Mutating an antibody Fv against a glutaredoxin family protein

Target, a glutaredoxin family protein from the Asgard group (residues written without a prefix): MHENLDFVKEDGEKNPCDIQVYALSTCGFCKRGLDFLRNNKITFRYIYVDQLKPDQRMKIKRDLRDKFEERLGFPFVVIDGGDKVLVGFTENKWKVAFLEA

Starting Fv (heavy chain H: and light chain L:, each numbered sequentially): VH: EVQLQESGPSLVKPSQTLSLTCSVTGVSINSHHQNWIRKFPGNKFEYMGYIRSWGEAYYNPSLKSRISFTRDTSKNQFYLKLNSVTTEDTATYYCAILKLAIWGAGTTVTVSS VL: DVVMTQSPVSLPVSLGDQASISCRSSQSLLEEDFPIELHWFLQKPGQSPKLLIYKVSNRASGVPDRFSGSGSGTDFTFKISRVEAEDLGVYFCFQKLHNPYTFGGGTKLEIK

This is the structural model for those sequences.
Amino acid sequence: MHENLDFVKEDGEKNPCDIQVYALSTCGFCKRGLDFLRNNKITFRYIYVDQLKPDQRMKIKRDLRDKFEERLGFPFVVIDGGDKVLVGFTENKWKVAFLEA
Amino acid sequence: EVQLQESGPSLVKPSQTLSLTCSVTGVSINSHHQNWIRKFPGNKFEYMGYIRSWGEAYYNPSLKSRISFTRDTSKNQFYLKLNSVTTEDTATYYCAILKLAIWGAGTTVTVSS
Amino acid sequence: DVVMTQSPVSLPVSLGDQASISCRSSQSLLEEDFPIELHWFLQKPGQSPKLLIYKVSNRASGVPDRFSGSGSGTDFTFKISRVEAEDLGVYFCFQKLHNPYTFGGGTKLEIK
Repeated sequence: MHENLDFVKEDGEKNPCDIQVYALSTCGFCKRGLDFLRNNKITFRYIYVDQLKPDQRMKIKRDLRDKFEERLGFPFVVIDGGDKVLVGFTENKWKVAFLEA
Repeated sequence: EVQLQESGPSLVKPSQTLSLTCSVTGVSINSHHQNWIRKFPGNKFEYMGYIRSWGEAYYNPSLKSRISFTRDTSKNQFYLKLNSVTTEDTATYYCAILKLAIWGAGTTVTVSS
Repeated sequence: DVVMTQSPVSLPVSLGDQASISCRSSQSLLEEDFPIELHWFLQKPGQSPKLLIYKVSNRASGVPDRFSGSGSGTDFTFKISRVEAEDLGVYFCFQKLHNPYTFGGGTKLEIK
């Protein structure tokens, strides 16, 4: 999703699913989520939406809301191209999604 | 043309489990959230909860742990179970895809001994 | 839960009259960067609810321009400029922002 954007890829030892993280650069929960993926050596890609131009940021927010029907919260994680999403960092939900699949 | 149709019993005895089916045609249940809504006598609606397009459910806390949603993607159907019903669960039950503004016709369920 | 309070509960009118229905939410429905998820439905006897106005002020497809909505925050208004016989039924406001989503108690529009 949004494959035309400059997502930063971080390679890890595990690649359980395709993981796209939409984050805010100033968000503590976003940092915890990204560090969770790093510490568990999981491959993912991320983008800081707050660092994009305002019109791009707004389009991304609308696209995410429209496709997934979720109230936006960050980090917003799109799994396997949109098969499901995680909204916000909850360690137990992230363990189930990425370590117990 | 997208259509939703509820089916299930019209009469359920107190303490039993109410089971309802929503059959969907014209769109995949994997495309949108599915919703259950009921209307009590006296024109009071209650939003019961939704199933996300990927299968994860949200339940209204007022129904506590009595309610569960499931679905069968191969049949394009989604289901409601409401345990331990009382006469206060007497209502017309609707399934809906709210994003498309499409509702089933509704099915009236009476809980009575 | 967000309580949605409609007034009046019953609204008797003559054909051709204007009608106005108020809906108040117990919490703000504002969301940064998104339209307000406040919607209006009509339910006619024996029918399922039909969407008339979405996101405060947008008419759903096929809805006549005599129907309008306005408001923001916690205060919302639905209006019919000239009531017709086909407009009879119960009108509900509905908020789709705060879980669980909630409906107003309804306003019954009836001809005098």

Every structure and binding effect described here is computed, and none is measured.

Trial 1 combines L:p.Glu31Ile and L:p.Asp33Gln. The variant's affinity probably sinks far below that of the incumbent, here the starting Fv. Both positions lie in CDR-L1, where L:Glu31 forms salt bridges with Arg65 and Arg71, and L:Asp33 pairs with Lys61 while resting against Met58. The variant cannot be placed reliably on the target, plausibly because it gives up negative charges that face a basic surface.

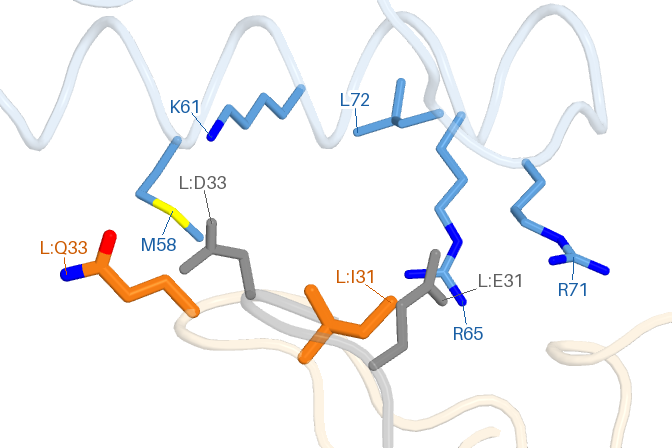
L:p.Glu31Ile and L:p.Asp33Gln near target Met58, Lys61, Arg65 and Arg71, with old side chains gray, new ones orange and target residues blue. These views use one predicted model apiece and draw its polar contacts as dashes; some don't hold up in repeat predictions, and the text doesn't count them.

Trial 2 makes L:p.Asp33Thr and L:p.Phe34Leu. Per the model, binding moves downward from the incumbent. L:Thr33 loses the Lys61 salt bridge and only grazes Met58. L:Leu34 keeps the phenylalanine's contacts with Lys61 and Leu72 but trades Arg65 for Arg62. L:Glu32 picks up Lys61, apparently without making good the loss, though either mutation could be responsible.

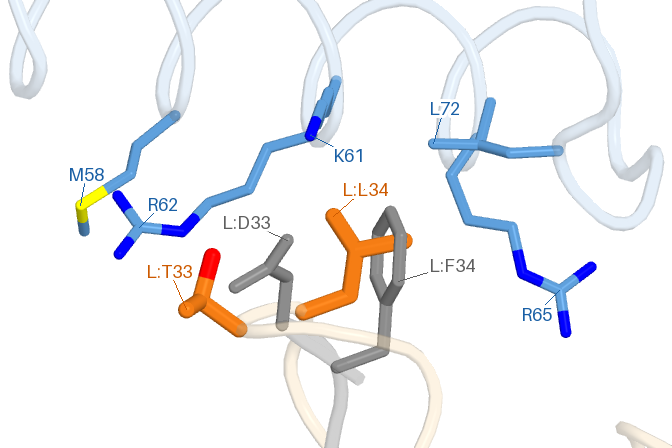
L:p.Asp33Thr and L:p.Phe34Leu beside target Met58, Lys61, Arg62, Arg65 and Leu72.

Trial 3 brings together H:p.Arg52Asn, L:p.Glu31Tyr and L:p.Leu97Ser. The modeling suggests that they greatly loosen binding versus the incumbent. H:Arg52 in CDR-H2 lies along Glu70 and forms a salt bridge with it, while L:Leu97 in CDR-L3 leans on Arg71. With these and L:Glu31 replaced, no dependable binding geometry emerges. Charge pairing is removed from both chains at once, a likely cause.

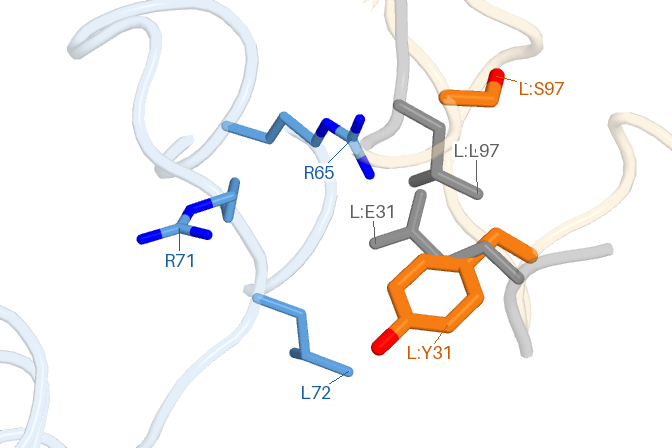
L:p.Glu31Tyr and L:p.Leu97Ser with target Arg65, Arg71 and Leu72.

Trial 4 tests H:p.Arg52Asn with L:p.Glu31Ser. Introduced into the incumbent, the pair is a major predicted setback for binding. The arrangement of the complex is again uncertain, even with L:Leu97 intact. Asparagine and serine can hydrogen bond, but they lack the charge and reach with which the original residues engage Glu70, Arg65 and Arg71.

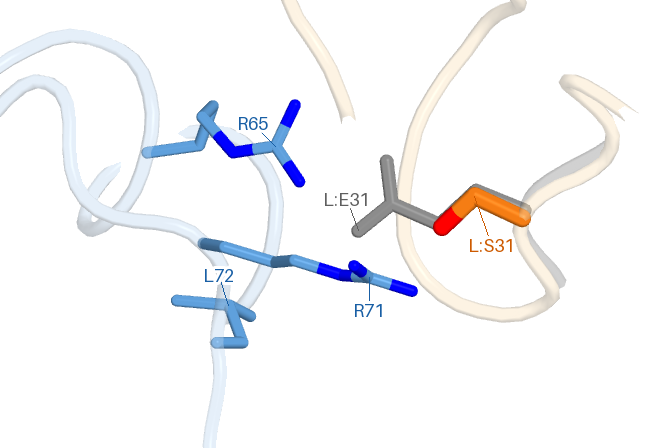
L:p.Glu31Ser near target Arg65, Arg71 and Leu72, with the variant superposed on the earlier design's pose.

Trial 5 pairs H:p.Arg52Phe with L:p.Leu97Ile. The variant's modeled grip on the target loosens sharply. H:Phe52 still lies against Glu70 but cannot form the salt bridge, and the β-branched L:Ile97 finds no lasting contact in place of Arg71. Elsewhere H:Glu56 gains a bridge to Lys84, and L:Glu37 loses its bridge to Arg65. Covering a carboxylate with a nonpolar ring may be part of the cost.

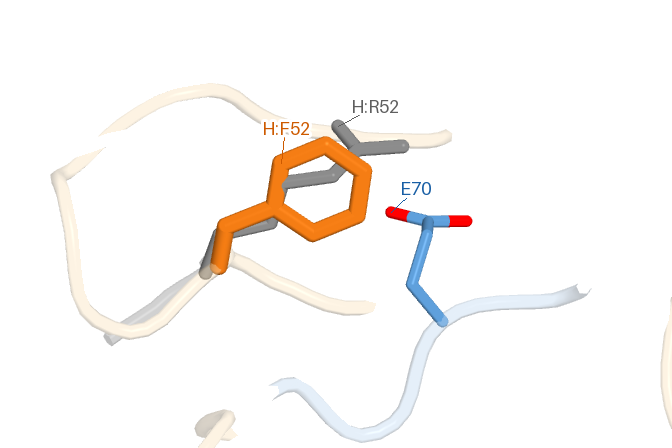
H:p.Arg52Phe next to target Glu70.

Trial 6 introduces H:p.Arg52Tyr and L:p.Leu97Tyr. With these mutations, affinity will probably decrease steeply from the incumbent's. Each tyrosine keeps its predecessor's packing and forms a hydrogen bond, H:Tyr52 with Glu70 and L:Tyr97 with Arg71. However, the Glu70 salt bridge is gone, H:Trp54 leaves Glu70, and L:Glu37 no longer pairs with Arg65. Neutral hydrogen bonds seem a poor exchange for these interactions.

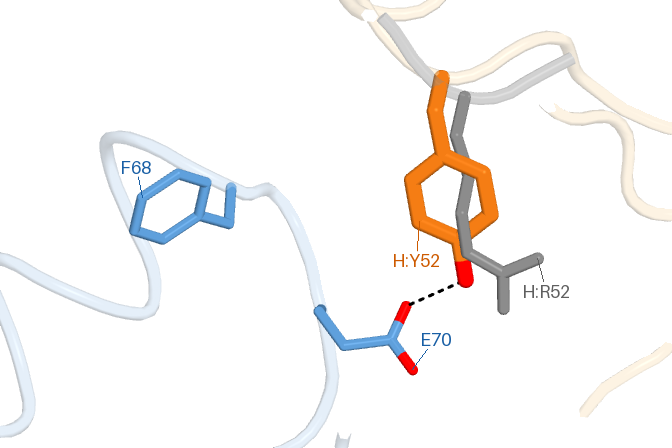
H:p.Arg52Tyr with target Phe68 and Glu70.

Trial 7 combines H:p.His33Asn and H:p.Tyr50Arg. The variant's affinity probably rises above the incumbent's. In CDR-H1, H:Asn33 retains the packing and main-chain hydrogen bond to Glu69 but drops the histidine's bond to the Phe68 backbone. Neither tyrosine nor arginine at H:50 holds a steady target contact. L:Lys96 gains a salt bridge with Glu69, while L:Glu37 loses its bridge to Arg65. Extra positive charge near the acidic Glu69–Glu70 loop may help, but the contacts do not settle the cause. Both mutations enter the new incumbent.

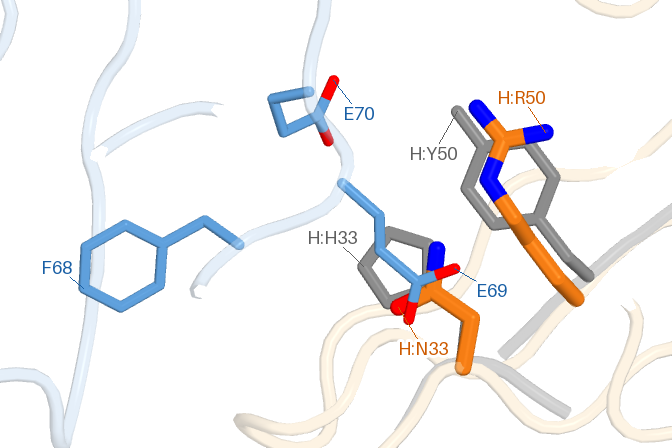
H:p.His33Asn and H:p.Tyr50Arg near target Phe68, Glu69 and Glu70.

Trial 8 makes H:p.Ser53Gly and L:p.Leu97Gln. Per the model, binding falls a long way relative to the incumbent. H:Ser53 only brushes Lys67, and glycine has no stable contact. L:Gln97 gives up the leucine's packing against Arg71 and merely skims Arg65. H:Asn33 also lets go of Glu69, and H:Trp54 of Phe68. Despite new light-chain contacts with Arg62 and Asp66, the hold on the Phe68–Arg71 stretch appears to suffer.

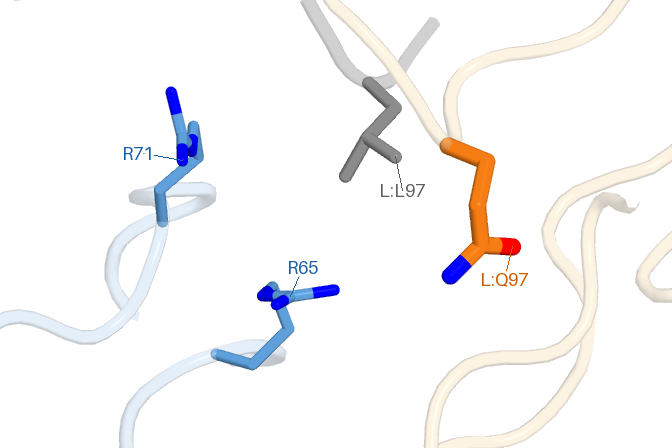
L:p.Leu97Gln beside target Arg65 and Arg71.

Trial 9 tests L:p.Asp33Asn with L:p.Glu37Val. The modeling suggests much looser binding than the incumbent's. L:Asp33 pairs with Lys61, whereas L:Glu37 is by now only in marginal contact with Arg65. The variant has no trustworthy placement. Asparagine nearly preserves aspartate's shape, so charge lost opposite the basic helix is a reasonable explanation, although valine may also disturb the loop.

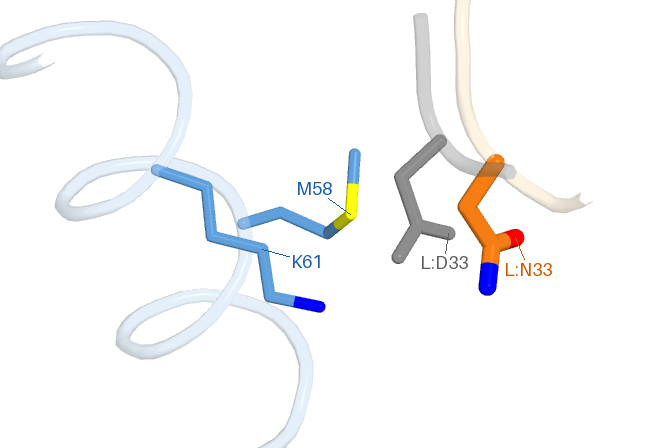
L:p.Asp33Asn near target Met58 and Lys61, with the variant overlaid on the earlier design's pose.

Trial 10 pairs H:p.Lys99Thr with L:p.Leu97Asp. In this binder, they are expected to be a severe setback for binding. H:Lys99 in CDR-H3 reaches Asp66 through a salt bridge and a hydrogen bond to its backbone; the shorter, neutral threonine keeps only the packing against Glu69. L:Asp97 hydrogen bonds to Arg71 through its own backbone but loses the leucine's packing. Placing an acid near this arginine yields no salt bridge.

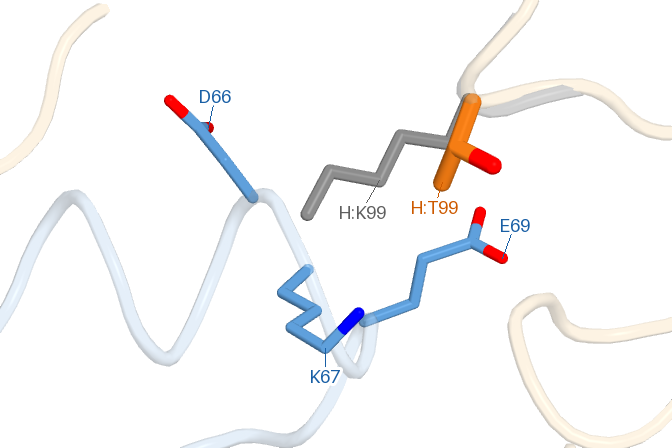
H:p.Lys99Thr with target Asp66, Lys67 and Glu69, the old binder superposed on the new pose.

Trial 11 introduces H:p.Trp54Asp, H:p.Glu56Trp and L:p.Leu97Gln. The predicted grip on the target loosens drastically. In the incumbent, H:Trp54 spreads across Phe68, Glu70 and the strand residues Lys84 and Val85, while H:Glu56 sits at the fringe of Val85 and Lys93. The variant's position on the target is unresolved. A tryptophan farther along CDR-H2 apparently cannot make up for the broad surface removed at H:54 and the accompanying changes.

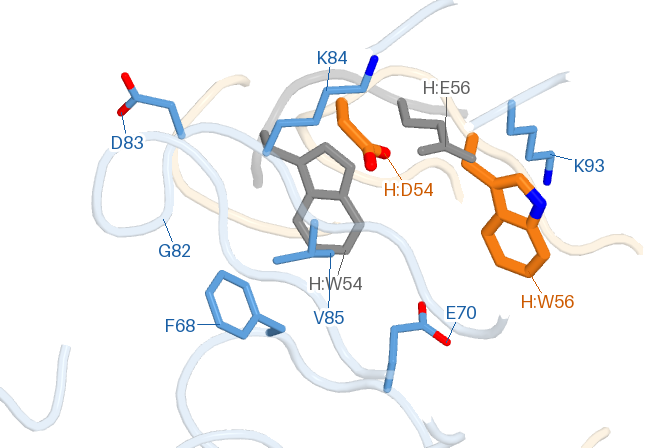
H:p.Trp54Asp and H:p.Glu56Trp among target Phe68, Glu70, Lys84, Val85 and Lys93.

Trial 12 makes H:p.Asn33Ser and L:p.Leu97Phe. After these mutations, affinity will probably stay about where it is. H:Ser33 keeps the main-chain hydrogen bond to Glu69, which needs no particular side chain, but loses the packing. L:Phe97 rests against Arg71 as leucine does. H:Arg50 now pairs with Glu70 and H:His32 bonds to Glu69, perhaps offsetting the lost salt bridges from L:Glu31 to Arg71 and L:Lys96 to Glu69. The incumbent stays.

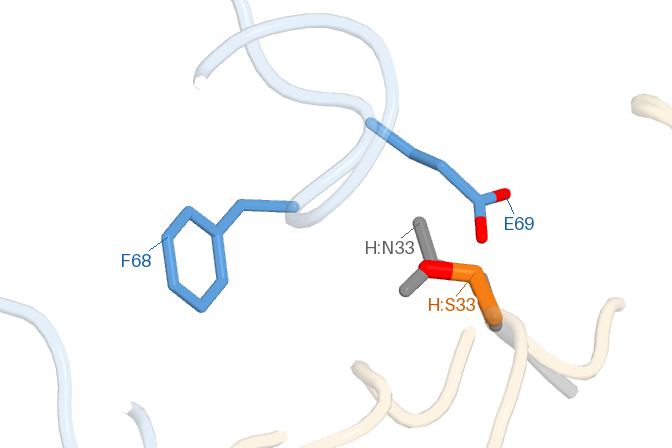
H:p.Asn33Ser beside target Phe68 and Glu69.

Trial 13 combines H:p.Trp54Asp and L:p.Leu97Phe. The variant's affinity probably sinks below the incumbent's. H:Asp54 touches Lys84 and hydrogen bonds to the Val85 backbone, but abandons Phe68 and Glu70. H:Arg50 takes over the Glu70 salt bridge from H:Arg52, and L:Phe97 stays against Arg71. Since that phenylalanine is tolerated in trial 12, albeit with a different partner, the missing indole is the likelier cause.

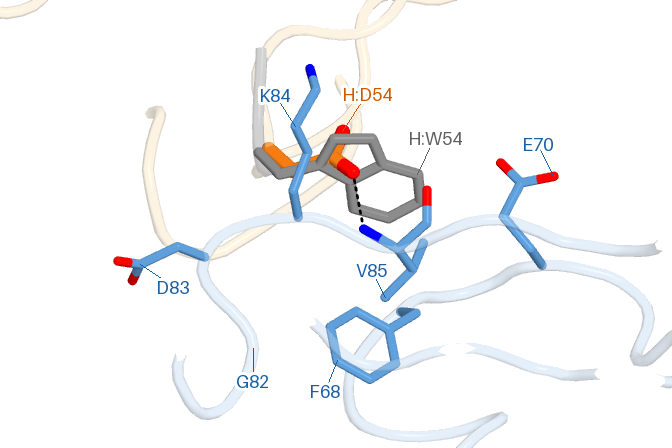
H:p.Trp54Asp with target Phe68, Glu70, Lys84 and Val85.

Trial 14 tests H:p.His32Tyr with H:p.Asn33Ser. Per the model, binding moves neither up nor down to any real extent. Histidine and tyrosine at H:32 both just graze Glu69, and H:Ser33 again keeps only the main-chain hydrogen bond. Salt bridges form from H:Arg50 to Glu70 and L:Glu37 to Arg65, while L:Lys96 releases Glu69. This part of CDR-H1 seems permissive, and the incumbent is retained.

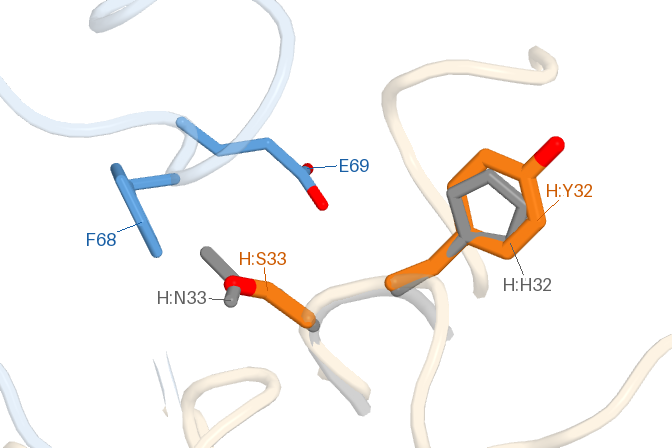
H:p.His32Tyr and H:p.Asn33Ser near target Phe68 and Glu69.

Trial 15 pairs H:p.Arg52Thr with L:p.Glu31Lys. The modeling suggests that they loosen binding greatly versus the incumbent. No convincing complex is found. Threonine cannot reproduce the salt bridge with Glu70, and lysine puts positive charge where glutamate pairs with Arg65 and Arg71, which would be expected to repel them.

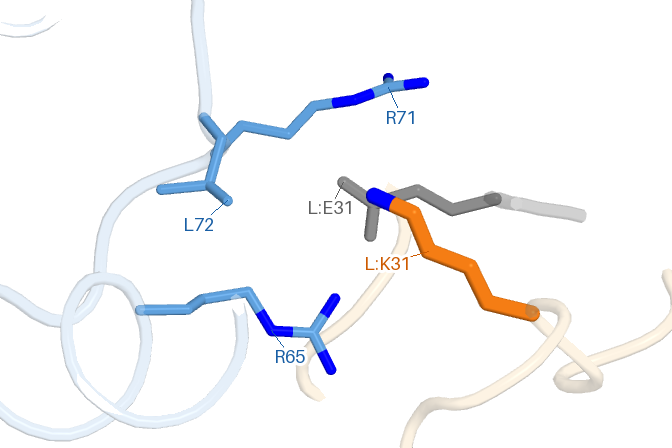
L:p.Glu31Lys with target Arg65, Arg71 and Leu72.

Trial 16 brings together H:p.Asn33His, H:p.Ser53Tyr and L:p.Phe34Leu. Introduced into the incumbent, they are a predicted improvement for binding. The restored H:His33 bonds to the Phe68 backbone again and lies against Glu69. Where serine hardly reaches Lys67, H:Tyr53 sets its ring against Phe68, taking over from H:Trp54, and hydrogen bonds to the Gly82 backbone. L:Leu34 preserves the contacts with Lys61, Arg62, Arg65 and Leu72. L:Asp33 adds a salt bridge to Arg57 and a main-chain bond to Arg62, though L:Glu31 loses its bridge to Arg71. The tyrosine is an appealing explanation, but no mutation is tested alone. All three pass into the new incumbent.

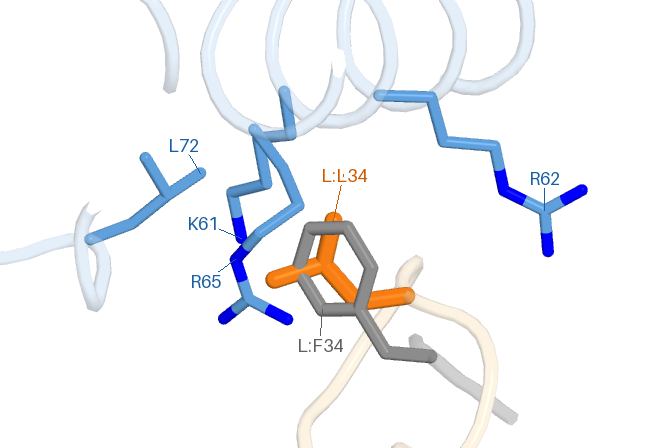
L:p.Phe34Leu among target Lys61, Arg62, Arg65 and Leu72.

Trial 17 makes H:p.Tyr53Ser, L:p.Leu34Phe and L:p.Leu97Ser. The variant's computed grip is far looser than the incumbent's. H:Ser53 loses Phe68 and Gly82. L:Phe34 meets the same residues as leucine, although its neighbors L:Asp33 and L:Pro35 lose hold of Arg57 and Arg62, respectively. L:Ser97 replaces packing against Arg71 with a hydrogen bond from its backbone. The cost could come both from undoing the previous changes and from shrinking L:97.

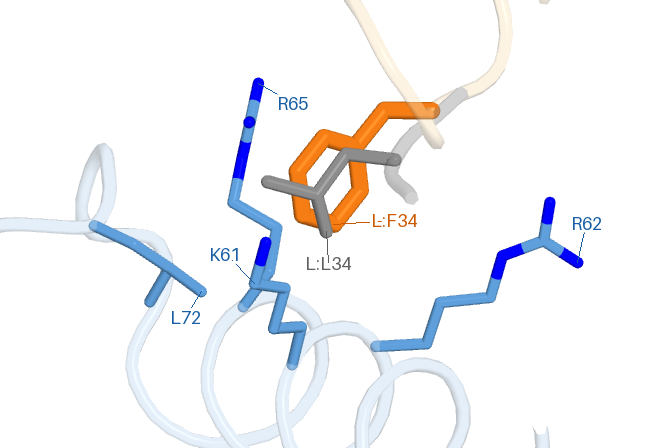
L:p.Leu34Phe among target Lys61, Arg62, Arg65 and Leu72.

Trial 18 introduces H:p.Tyr53Ile, L:p.Glu32Gln and L:p.Asp33Thr. With these mutations, affinity will probably drop well below the incumbent's. H:Ile53 makes no persistent contact, so hydrophobicity alone does not seem to replace tyrosine's reach and hydroxyl. L:Gln32 packs and hydrogen bonds with Lys61, which the glutamate scarcely meets. L:Thr33, however, forfeits the salt bridges to Arg57 and Lys61 and the bond to Arg62, leaving only a glancing contact with Met58.

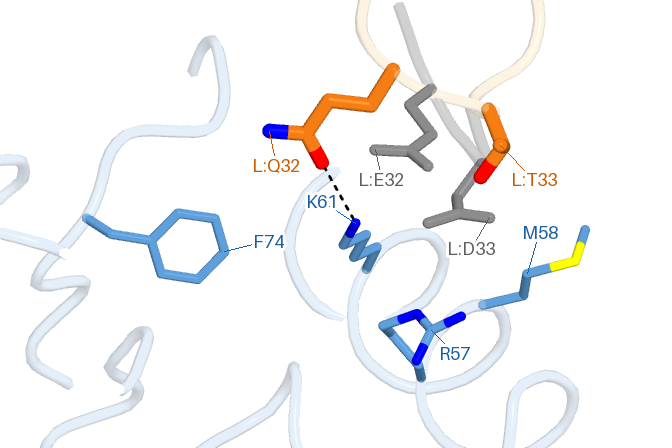
L:p.Glu32Gln and L:p.Asp33Thr near target Arg57, Met58 and Lys61.

The best design overall comes from trial 16. It has a confidently modeled interface and is predicted to bind better than the starting Fv. It carries H:p.Tyr50Arg, H:p.Ser53Tyr and L:p.Phe34Leu, with H:33 back at its original histidine.

Final Fv: VH: EVQLQESGPSLVKPSQTLSLTCSVTGVSINSHHQNWIRKFPGNKFEYMGRIRYWGEAYYNPSLKSRISFTRDTSKNQFYLKLNSVTTEDTATYYCAILKLAIWGAGTTVTVSS VL: DVVMTQSPVSLPVSLGDQASISCRSSQSLLEEDLPIELHWFLQKPGQSPKLLIYKVSNRASGVPDRFSGSGSGTDFTFKISRVEAEDLGVYFCFQKLHNPYTFGGGTKLEIK

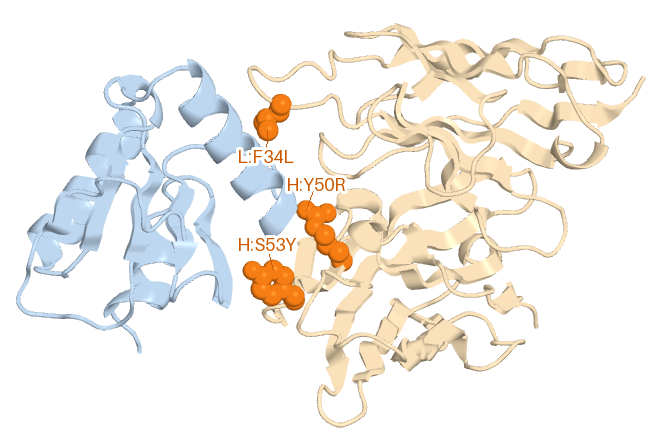
The whole final complex, with the target pale blue, the binder pale orange and side chains that differ from the start as orange spheres.

The predictions favor a binder that matches the target's two oppositely charged patches, with the caveat that every trial changes several residues. Opposite the basic helix they favor acids: L:Asp33 for Arg57 and Lys61, and L:Glu31, supported by L:Glu37, for Arg65. A hydrophobic residue at L:34, leucine in the best design, lies across that helix and Leu72. Opposite the acidic patch they favor long basic side chains: H:Arg52 for Glu70, H:Lys99 and L:Lys55 for Asp66, and L:Lys96 for Glu69, with H:Arg50 nearby.

Around these charges, the predictions favor large aromatics in CDR-H2, with H:Tyr53 reaching Phe68 and Gly82 and H:Trp54 covering Glu70, Lys84 and Val85. Leucine or phenylalanine at L:97 suits the side chain of Arg71, and H:32 and H:33 allow some variation. The changes to avoid, on these predictions, are neutralizing L:Glu31, L:Asp33, H:Arg52 or H:Lys99, putting a positive charge at L:31, shrinking the CDR-H2 aromatics, and trading the packing at L:97 for a small or polar side chain.